Nanobody mutants against a PTS EIIB domain

The target was the PTS EIIB type-1 domain-containing protein from Actinomycetaceae: MPQRCREILQGLGGCDNVVDLEPCALRIRVQVRDQDSIDEHLLRQPPVIAVVRSGDVVQLVTGIDAERVMGELRQLCS

The starting nanobody, numbered sequentially along its chain: QVQLVESGGGLVQAGGSLRLSCAASGRNFIIVAMGWFRQAPGKERDIVAAILLIGDLTYYADSVKGRFTISRDNAKNTVYLQMNSLKPEDTAVYYCNALWLNLLTRRLSDSWGQGTQVTVSS

Predicted structure:
Amino acid sequence: MPQRCREILQGLGGCDNVVDLEPCALRIRVQVRDQDSIDEHLLRQPPVIAVVRSGDVVQLVTGIDAERVMGELRQLCS
Amino acid sequence: QVQLVESGGGLVQAGGSLRLSCAASGRNFIIVAMGWFRQAPGKERDIVAAILLIGDLTYYADSVKGRFTISRDNAKNTVYLQMNSLKPEDTAVYYCNALWLNLLTRRLSDSWGQGTQVTVSS
């Protein structure tokens, strides 16, 4: 799991690309600086089953893992 | 906008069963995932069960495994929670959450139901 959350962060373009992280019930909403830094193929692996991009936002559908993954991502970028 | 309506709550004796329903309505949407959460007085809202429609994956909190079953009816955009072997500690307001895709904007949103009371007496 820790390695997978590092891969998720890499797919989001690293900590410098992440402006805000918001957990929602079954997904994570990420505000990013640059959509061109997103690696969708790296992101779309378990526990992330879908990636939805619009404007400066990337949403990761994780289901029940949203709060856990959010916590680990925040820790990695702290 | 997707609206959710829960039903099926009520008062039941310990050991009994209830079936909750959550129906999604609206226009131009696809349900991606649905889940049931519950909140007892003085406690935080906790996940109970979820179903991810992509991949047909289900999850249950440890406290309800073997007793509760989440299921869906795609034709009606409805999810059910079958609750068997109910215990007094299952007493709570049960909320439905749905993660849905807006087909016009291609954005993900979520909606919550109003909640339905489940009371389990000893």
């Amino acid at each position: 799991m820790p390695q997978r959350c590092r891969e998720i962060l890499q797919g989001l373009g690293g900590c410098d690309n992440v402006v805000d992280l918001e957990p929602c019930a079954l997904r994570i909403r990420v505000q990013v600086r640059d959509q061109d830094s997103i690696d969708e193929h790296l992101l779309r692996q378990p526990p992330v089953i879908a990636v939805v991009r619009s404007g400066d936002v990337v949403q990761l559908v994780t289901g029940i893992d949203a709060e856990r993954v959010m916590g680990e991502l925040r820790q990695l970028c702290s | 906008q997707v609206q959710l309506v829960e039903s099926g709550g009520g008062l039941v004796q310990a050991g009994g069963s209830l079936r909750l329903s959550c129906a999604a309505s609206g226009r131009n949407f696809i349900i991606v995932a649905m889940g049931w959460f519950r909140q007892a007085p003085g406690k935080e809202r906790d996940i109970v069960a979820a179903i991810l429609l992509i991949g047909d994956l289900t999850y249950y909190a440890d406290s309800v495994k073997g007793r509760f079953t989440i299921s869906r009816d795609n034709a009606k955009n409805t999810v059910y929670l079958q609750m068997n072997s109910l215990k007094p500690e299952d007493t709570a307001v049960y909320y439905c959450n749905a993660l849905w895709l807006n087909l016009l904007t291609r954005r993900l949103s979520d909606s919550w139901g109003q909640g339905t009371q489940v009371t389990v007496s000893s």

All structures and changes in binding described here came from computation, not from measurement.

We began with L99R/S109Q, in the nanobody's CDR3. The starting design had no reliable placement on the target, so neither old residue had a known partner. The mutant ranked lower. It too failed to settle, leaving no contacts to explain why.

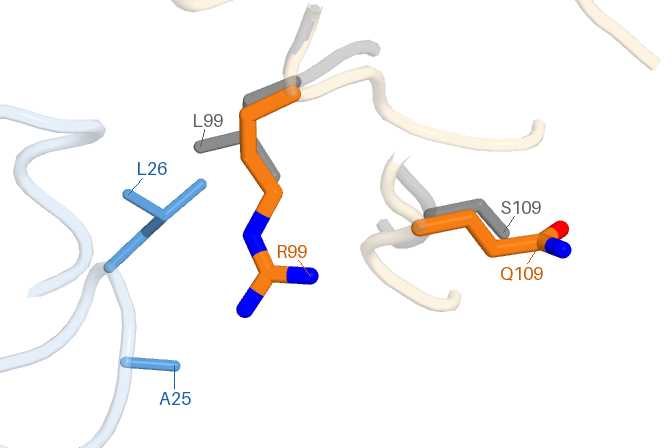
L99R/S109Q near target A25 and L26, with the old binder overlaid on the new pose; old side chains are gray, new ones orange and target residues blue. Each close-up shows one of several predicted models, with close polar atoms joined by dashes; only those that persist from model to model count as bonds in the text.

Next came Y59I, replacing a CDR2 tyrosine that likewise had no assignable contacts. Computed binding was essentially unchanged. The isoleucine lay against the target's I64, a natural hydrophobic pairing, but the starting design remained the incumbent.

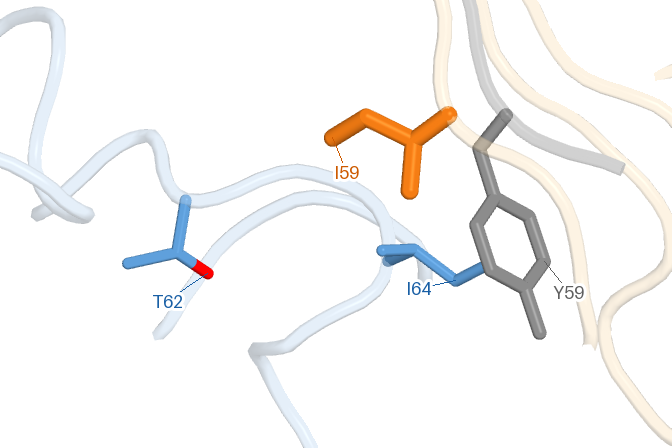
Y59I with target T62 and I64.

G35K/Y59S/D110L altered one position in each CDR, none with an established partner. The predicted effect was negative. No dependable complex emerged, so the cause stayed unknown.

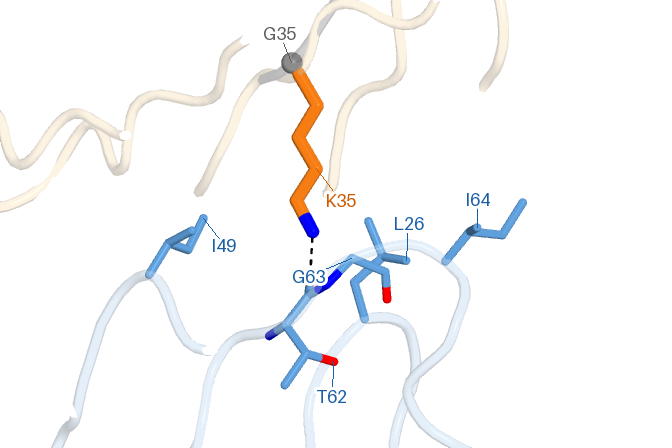
G35K near target L26, I49, T62, G63 and I64, with the old binder overlaid.

V32F/L99K/L108V enlarged a CDR1 residue and replaced two CDR3 leucines, again without known contacts to lose. This was a poorer predicted binder. Its placement was uncertain, though it shared a positive charge at 99 with the earlier arginine mutant.

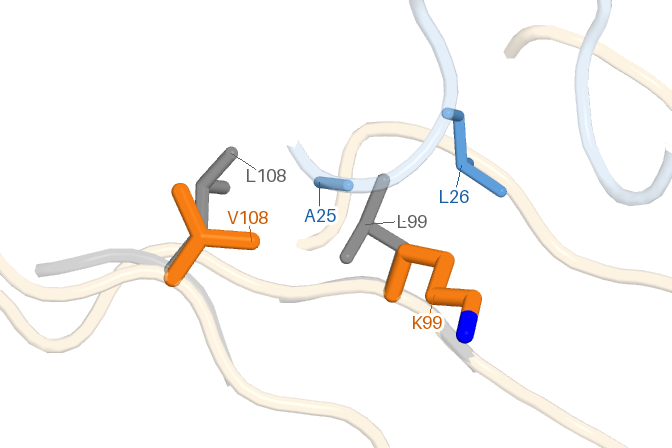
L99K and L108V near target A25 and L26, with the old binder overlaid.

L99Y changed that unplaced leucine alone, and computed binding went down. There was still no trustworthy interface, but here the loss belonged to one mutation: a large aromatic apparently suited 99 less than leucine did.

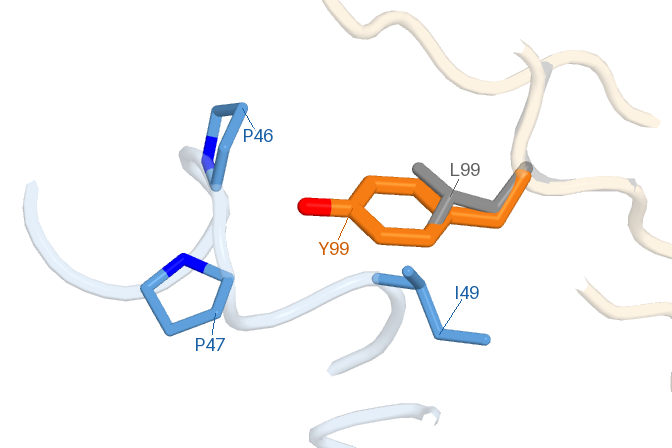
L99Y near target P46, P47 and I49, with the old binder overlaid.

M34V/L99V/R107D shortened two hydrophobic residues and reversed a CDR3 charge, all at positions with no defined partners. The combination was predicted to be advantageous and became the incumbent. Now there was an interface to read. V99 rested on the target's loop residue L26, V34 grazed it, and D107 hydrogen-bonded to the target's S54. Compact valine may have let L26 approach, while the acid may have suited a surface bearing the target's R27. No mutation could be credited separately.

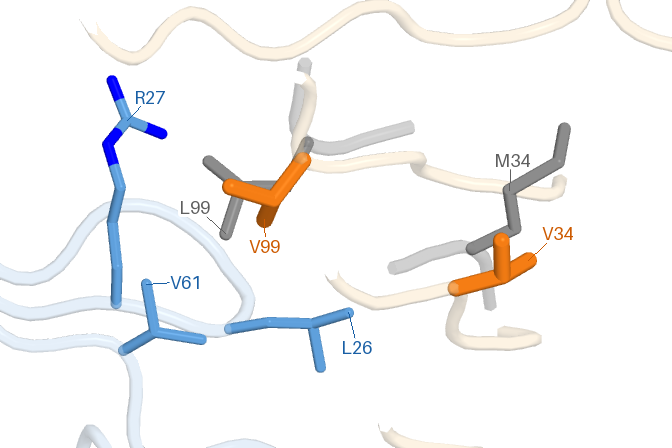
L99V and M34V with target L26, R27 and V61.

From there we made G35T/L52M/L108F. G35 had brushed the target's L26, and L52 had leaned on its I49. L108 had lain across target V52 and Q59, with a backbone hydrogen bond to the latter. The mutant ranked lower and lost its defined placement. Extra bulk at 35 or 108 may have crowded the interface.

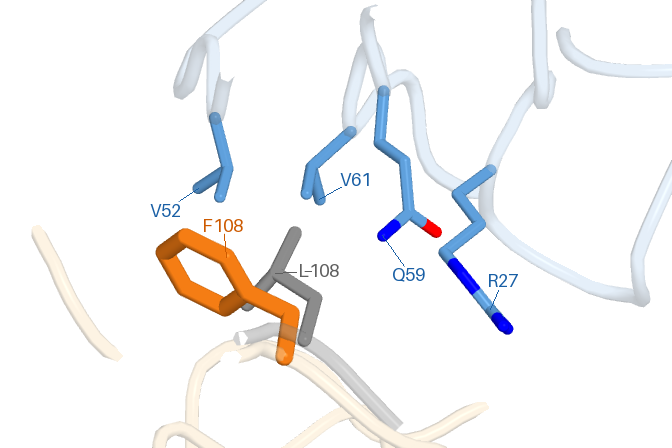
L108F overlaid on the earlier pose, with target R27, V52, Q59 and V61.

In A33G/L53S/D110L, the old A33 had lightly touched target L26 and V61, L53 had no lasting partner, and D110 had formed a salt bridge with target R27. Computed binding fell sharply, and the complex became uncertain. Leucine cannot pair with arginine's charge, which made D110L a likely contributor, though glycine might also have loosened CDR1.

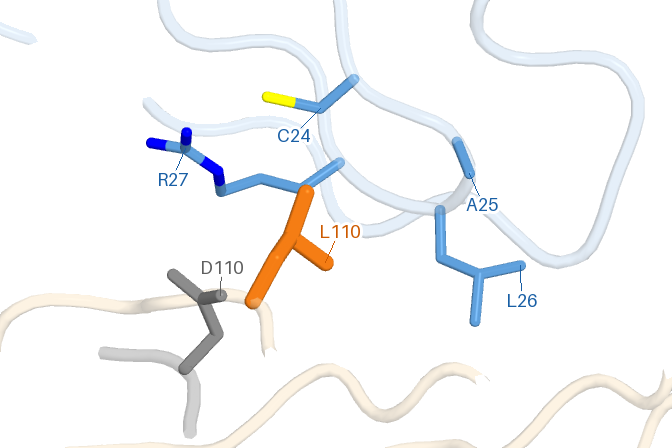
D110L with target C24, A25, L26 and R27.

A33I enlarged that same alanine, on the fringe of target L26 and V61. It gave a better predicted binder and was carried forward. The isoleucine made real contact with L26, so its branched hydrocarbon probably filled space that a methyl group had left open.

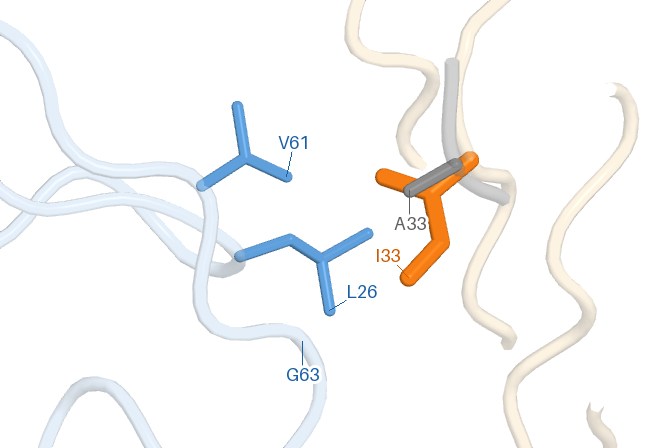
A33I with target L26, V61 and G63.

L52Y/V99W/R106M followed. L52 had sat against target I49, V99 against L26 and R27, and R106 had just reached V52. The predicted effect was strongly negative, with no reliable arrangement remaining. Tryptophan was plausibly too large for the valine's place, echoing L99Y, although its companions may have contributed.

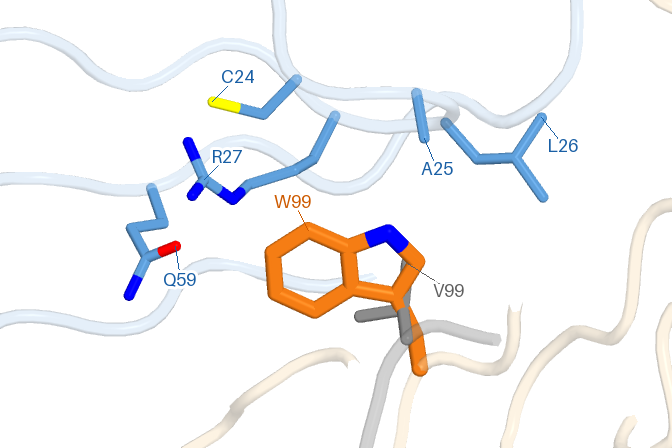
V99W with target C24, A25, L26, R27 and Q59.

L52E/L53W/L57K replaced three CDR2 leucines, of which only L52 had a steady partner, the target's I49. Computed binding went up, and this became the incumbent. E52 still lay against I49, presumably through its methylene groups, while W53 and K57 made no persistent contact. Elsewhere, the nanobody's L108 lost touch with target R27. These contacts did not explain the gain.

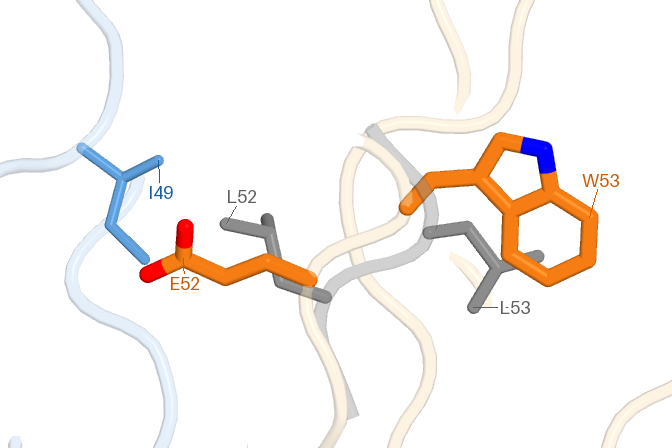
L52E and L53W with target I49.

V99P/D110N changed two neighbors of the target's R27: the valine that also touched L26, and the aspartate of the salt bridge. It was predicted to be very damaging. P99 kept only L26, and N110 stayed beside R27 without the charge pairing. The nanobody's L108 regained R27, and its D107 switched hydrogen-bond partners from target Q59 to S54. Proximity to the arginine seemed a poor substitute for a negative charge, though proline could also have distorted CDR3.

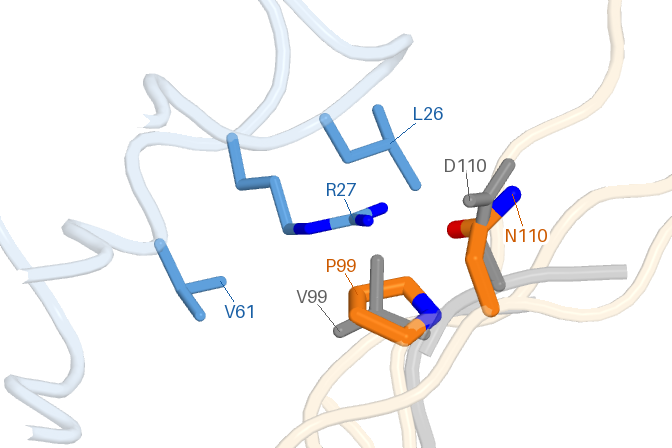
V99P and D110N with target L26, R27 and V61.

Y59F/N97E removed the hydroxyl from a tyrosine resting on target I64 and put an acid where asparagine had skimmed A25 and L26. The mutant ranked far lower. F59 retained I64, E97 pressed against L26, and the nanobody's V99 lost R27. A charge beside a hydrophobic residue may have been costly to strip of water, but a role for the hydroxyl could not be excluded.

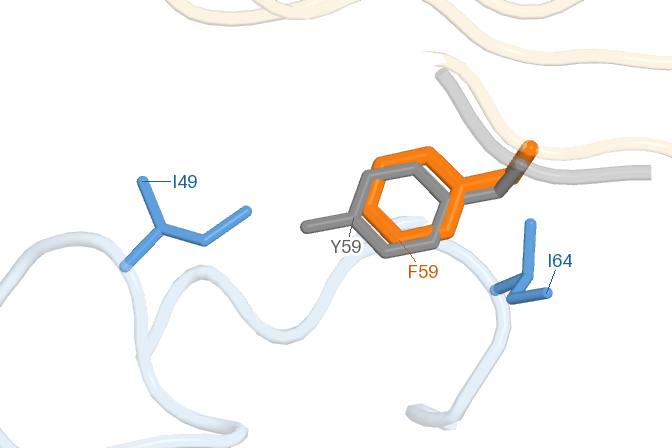
Y59F with target I49 and I64.

I33V/E52W/L108E altered the residues touching, respectively, target L26, I49, and the V52 and Q59 pair. Computed binding dropped steeply, and the nanobody no longer settled in one place. Trimming 33 probably surrendered some packing, and glutamate at 108 would have brought a charge against the target's nonpolar V52.

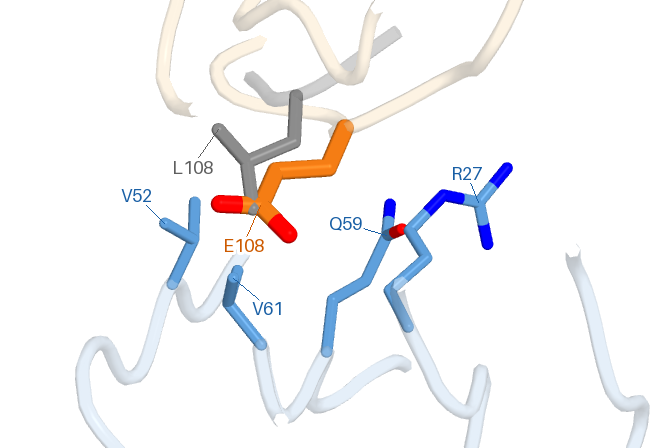
L108E with target R27, V52, Q59 and V61.

R106T/D107Y/L108P rewrote a stretch of CDR3. R106 had grazed target V52, D107 had hydrogen-bonded to Q59, and L108 had touched both, bonding to Q59 through its backbone. The result was a much poorer predicted binder. T106 still grazed V52, Y107 kept a bond to Q59 and reached S54, and N97 closed on target A25. P108 retained its packing but lost the backbone bond. Proline lacks an amide hydrogen and restricts the chain, so that loss may have outweighed the added contacts.

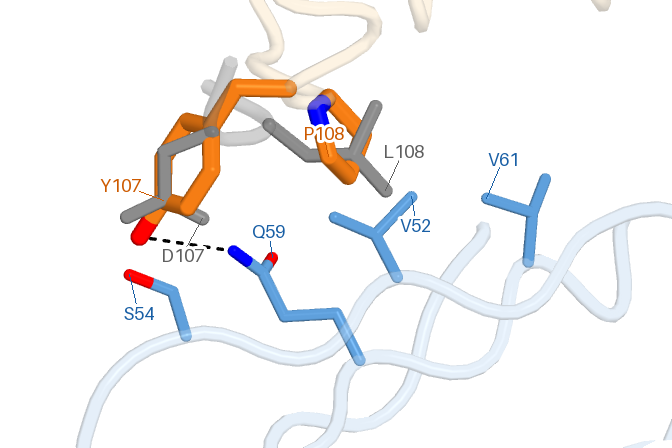
L108P and D107Y with target V52, S54, Q59 and V61.

I54A/N102S shrank a residue in CDR2 and another in CDR3, neither in regular contact with the target. The predicted effect was positive, and both mutations joined the incumbent. The new residues found no steady partners either. An effect on loop shape was possible, but the contacts offered no explanation.

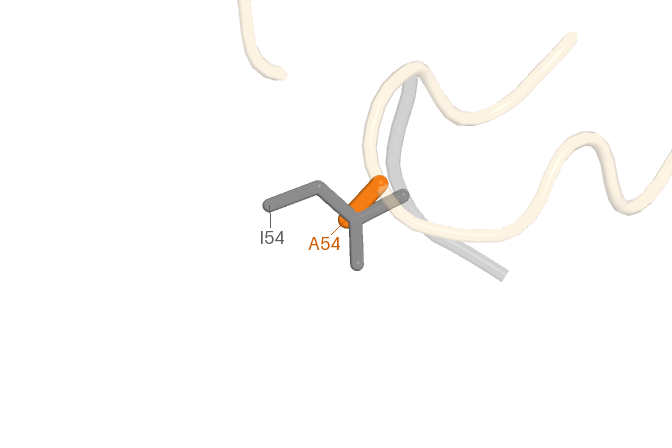
I54A, with no target residue close enough to draw.

G35A/E52Y added a methyl group to the glycine bordering target L26 and replaced the glutamate on I49. This mutant ranked lower. A35 met L26, Y52 spanned I49 and G63, and L108 gained target V61. However, the nanobody's F37 lost target A25, and D110 lost its packing against R27. The added bulk may have nudged the nanobody away from established contacts.

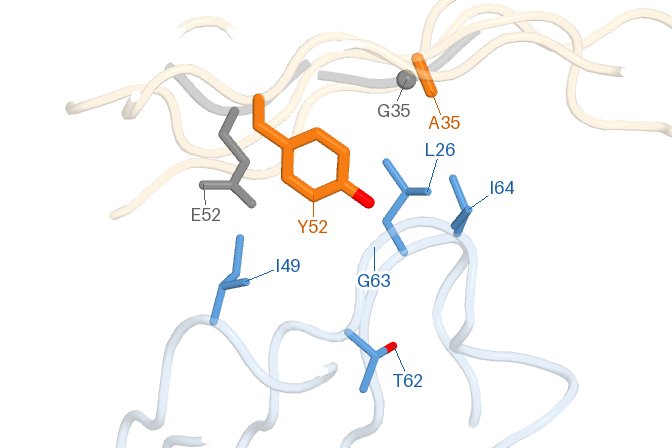
E52Y and G35A with target L26, I49, T62, G63 and I64.

G35I/S109G put a larger group at the glycine near target L26 and removed a serine that had brushed R27. Computed binding went down a long way, and no clear placement survived. Isoleucine probably left too little room for L26, while the new glycine may have slackened CDR3.

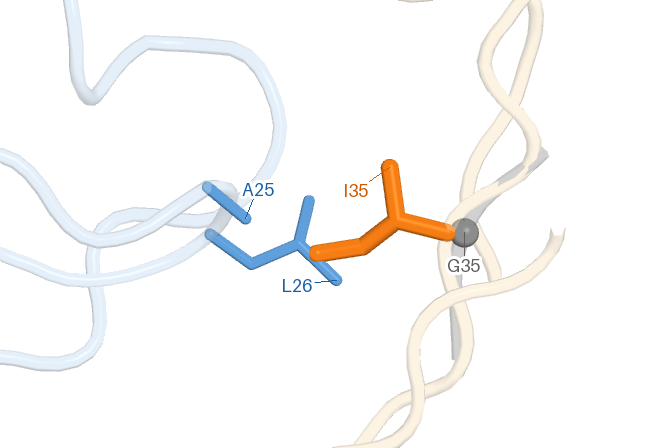
G35I overlaid on the earlier pose, with target A25 and L26.

Y59I/N97F/V99D replaced the tyrosine on target I64, the asparagine near A25 and L26, and the valine on L26 and R27. It was predicted to be severely damaging, and the interface became undefined. Y59I had been tolerated earlier, albeit in a poorly placed design, so crowding at 97 or a charge against L26 seemed likelier causes.

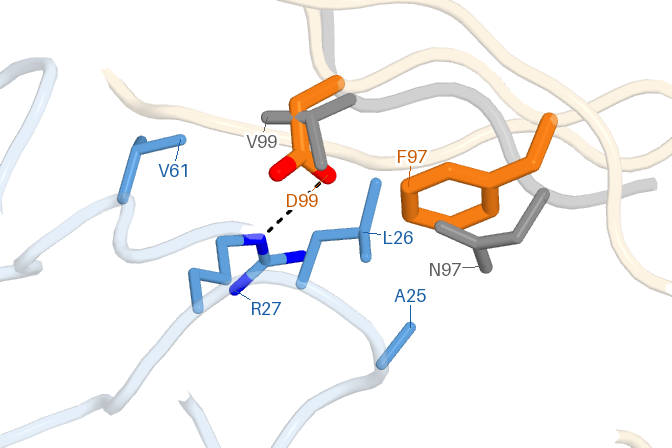
V99D and N97F with target A25, L26, R27 and V61.

The best design overall therefore carried A33I/M34V/L52E/L53W/I54A/L57K/L99V/N102S/R107D. It ranked far higher than the start and had a confidently modelled interface.

Its sequence: QVQLVESGGGLVQAGGSLRLSCAASGRNFIIVIVGWFRQAPGKERDIVAAIEWAGDKTYYADSVKGRFTISRDNAKNTVYLQMNSLKPEDTAVYYCNAVWLSLLTRDLSDSWGQGTQVTVSS

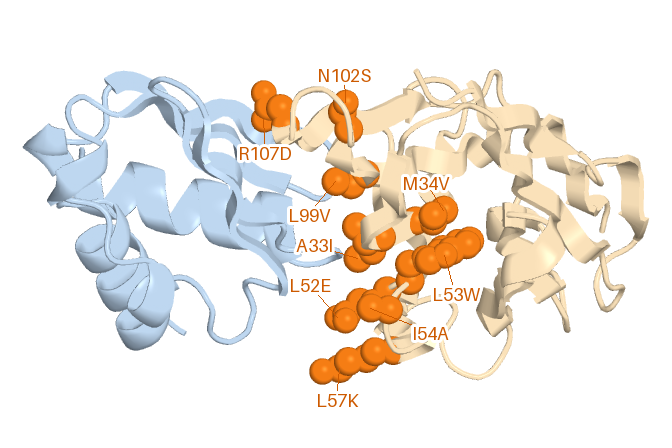
The final complex, with the target pale blue, the nanobody pale orange and side chains differing from the start as orange spheres.

What the predictions favored was a fitted hydrophobic surface around the target's A25 and L26, supplied by the nanobody's I33 and V99 and by framework residues F37 and W112. Isoleucine at 33 was the one gain traced to a single mutation. Position 99 appeared to want a compact aliphatic side chain, since mutants with aromatic, charged or proline residues there all ranked lower. So did every mutant that replaced G35 or N97, although always with other mutations present.

Around that core, the models favored an acid at 110 for the target's R27, a hydrogen-bonding residue at 107, and leucine at 108, covering target V52 with its backbone free to bond to Q59. The nanobody's I47 and Y59 covered target I64, and its E52 met I49, a position where aromatics appeared only in poorer predicted binders. Framework E44 sat near the target's like-charged E67, a possible repulsion that went untested. The predictions argued against crowding or charging the surroundings of L26, neutralizing 110 and placing proline at 108, and they showed that additional contacts did not always mean a higher rank.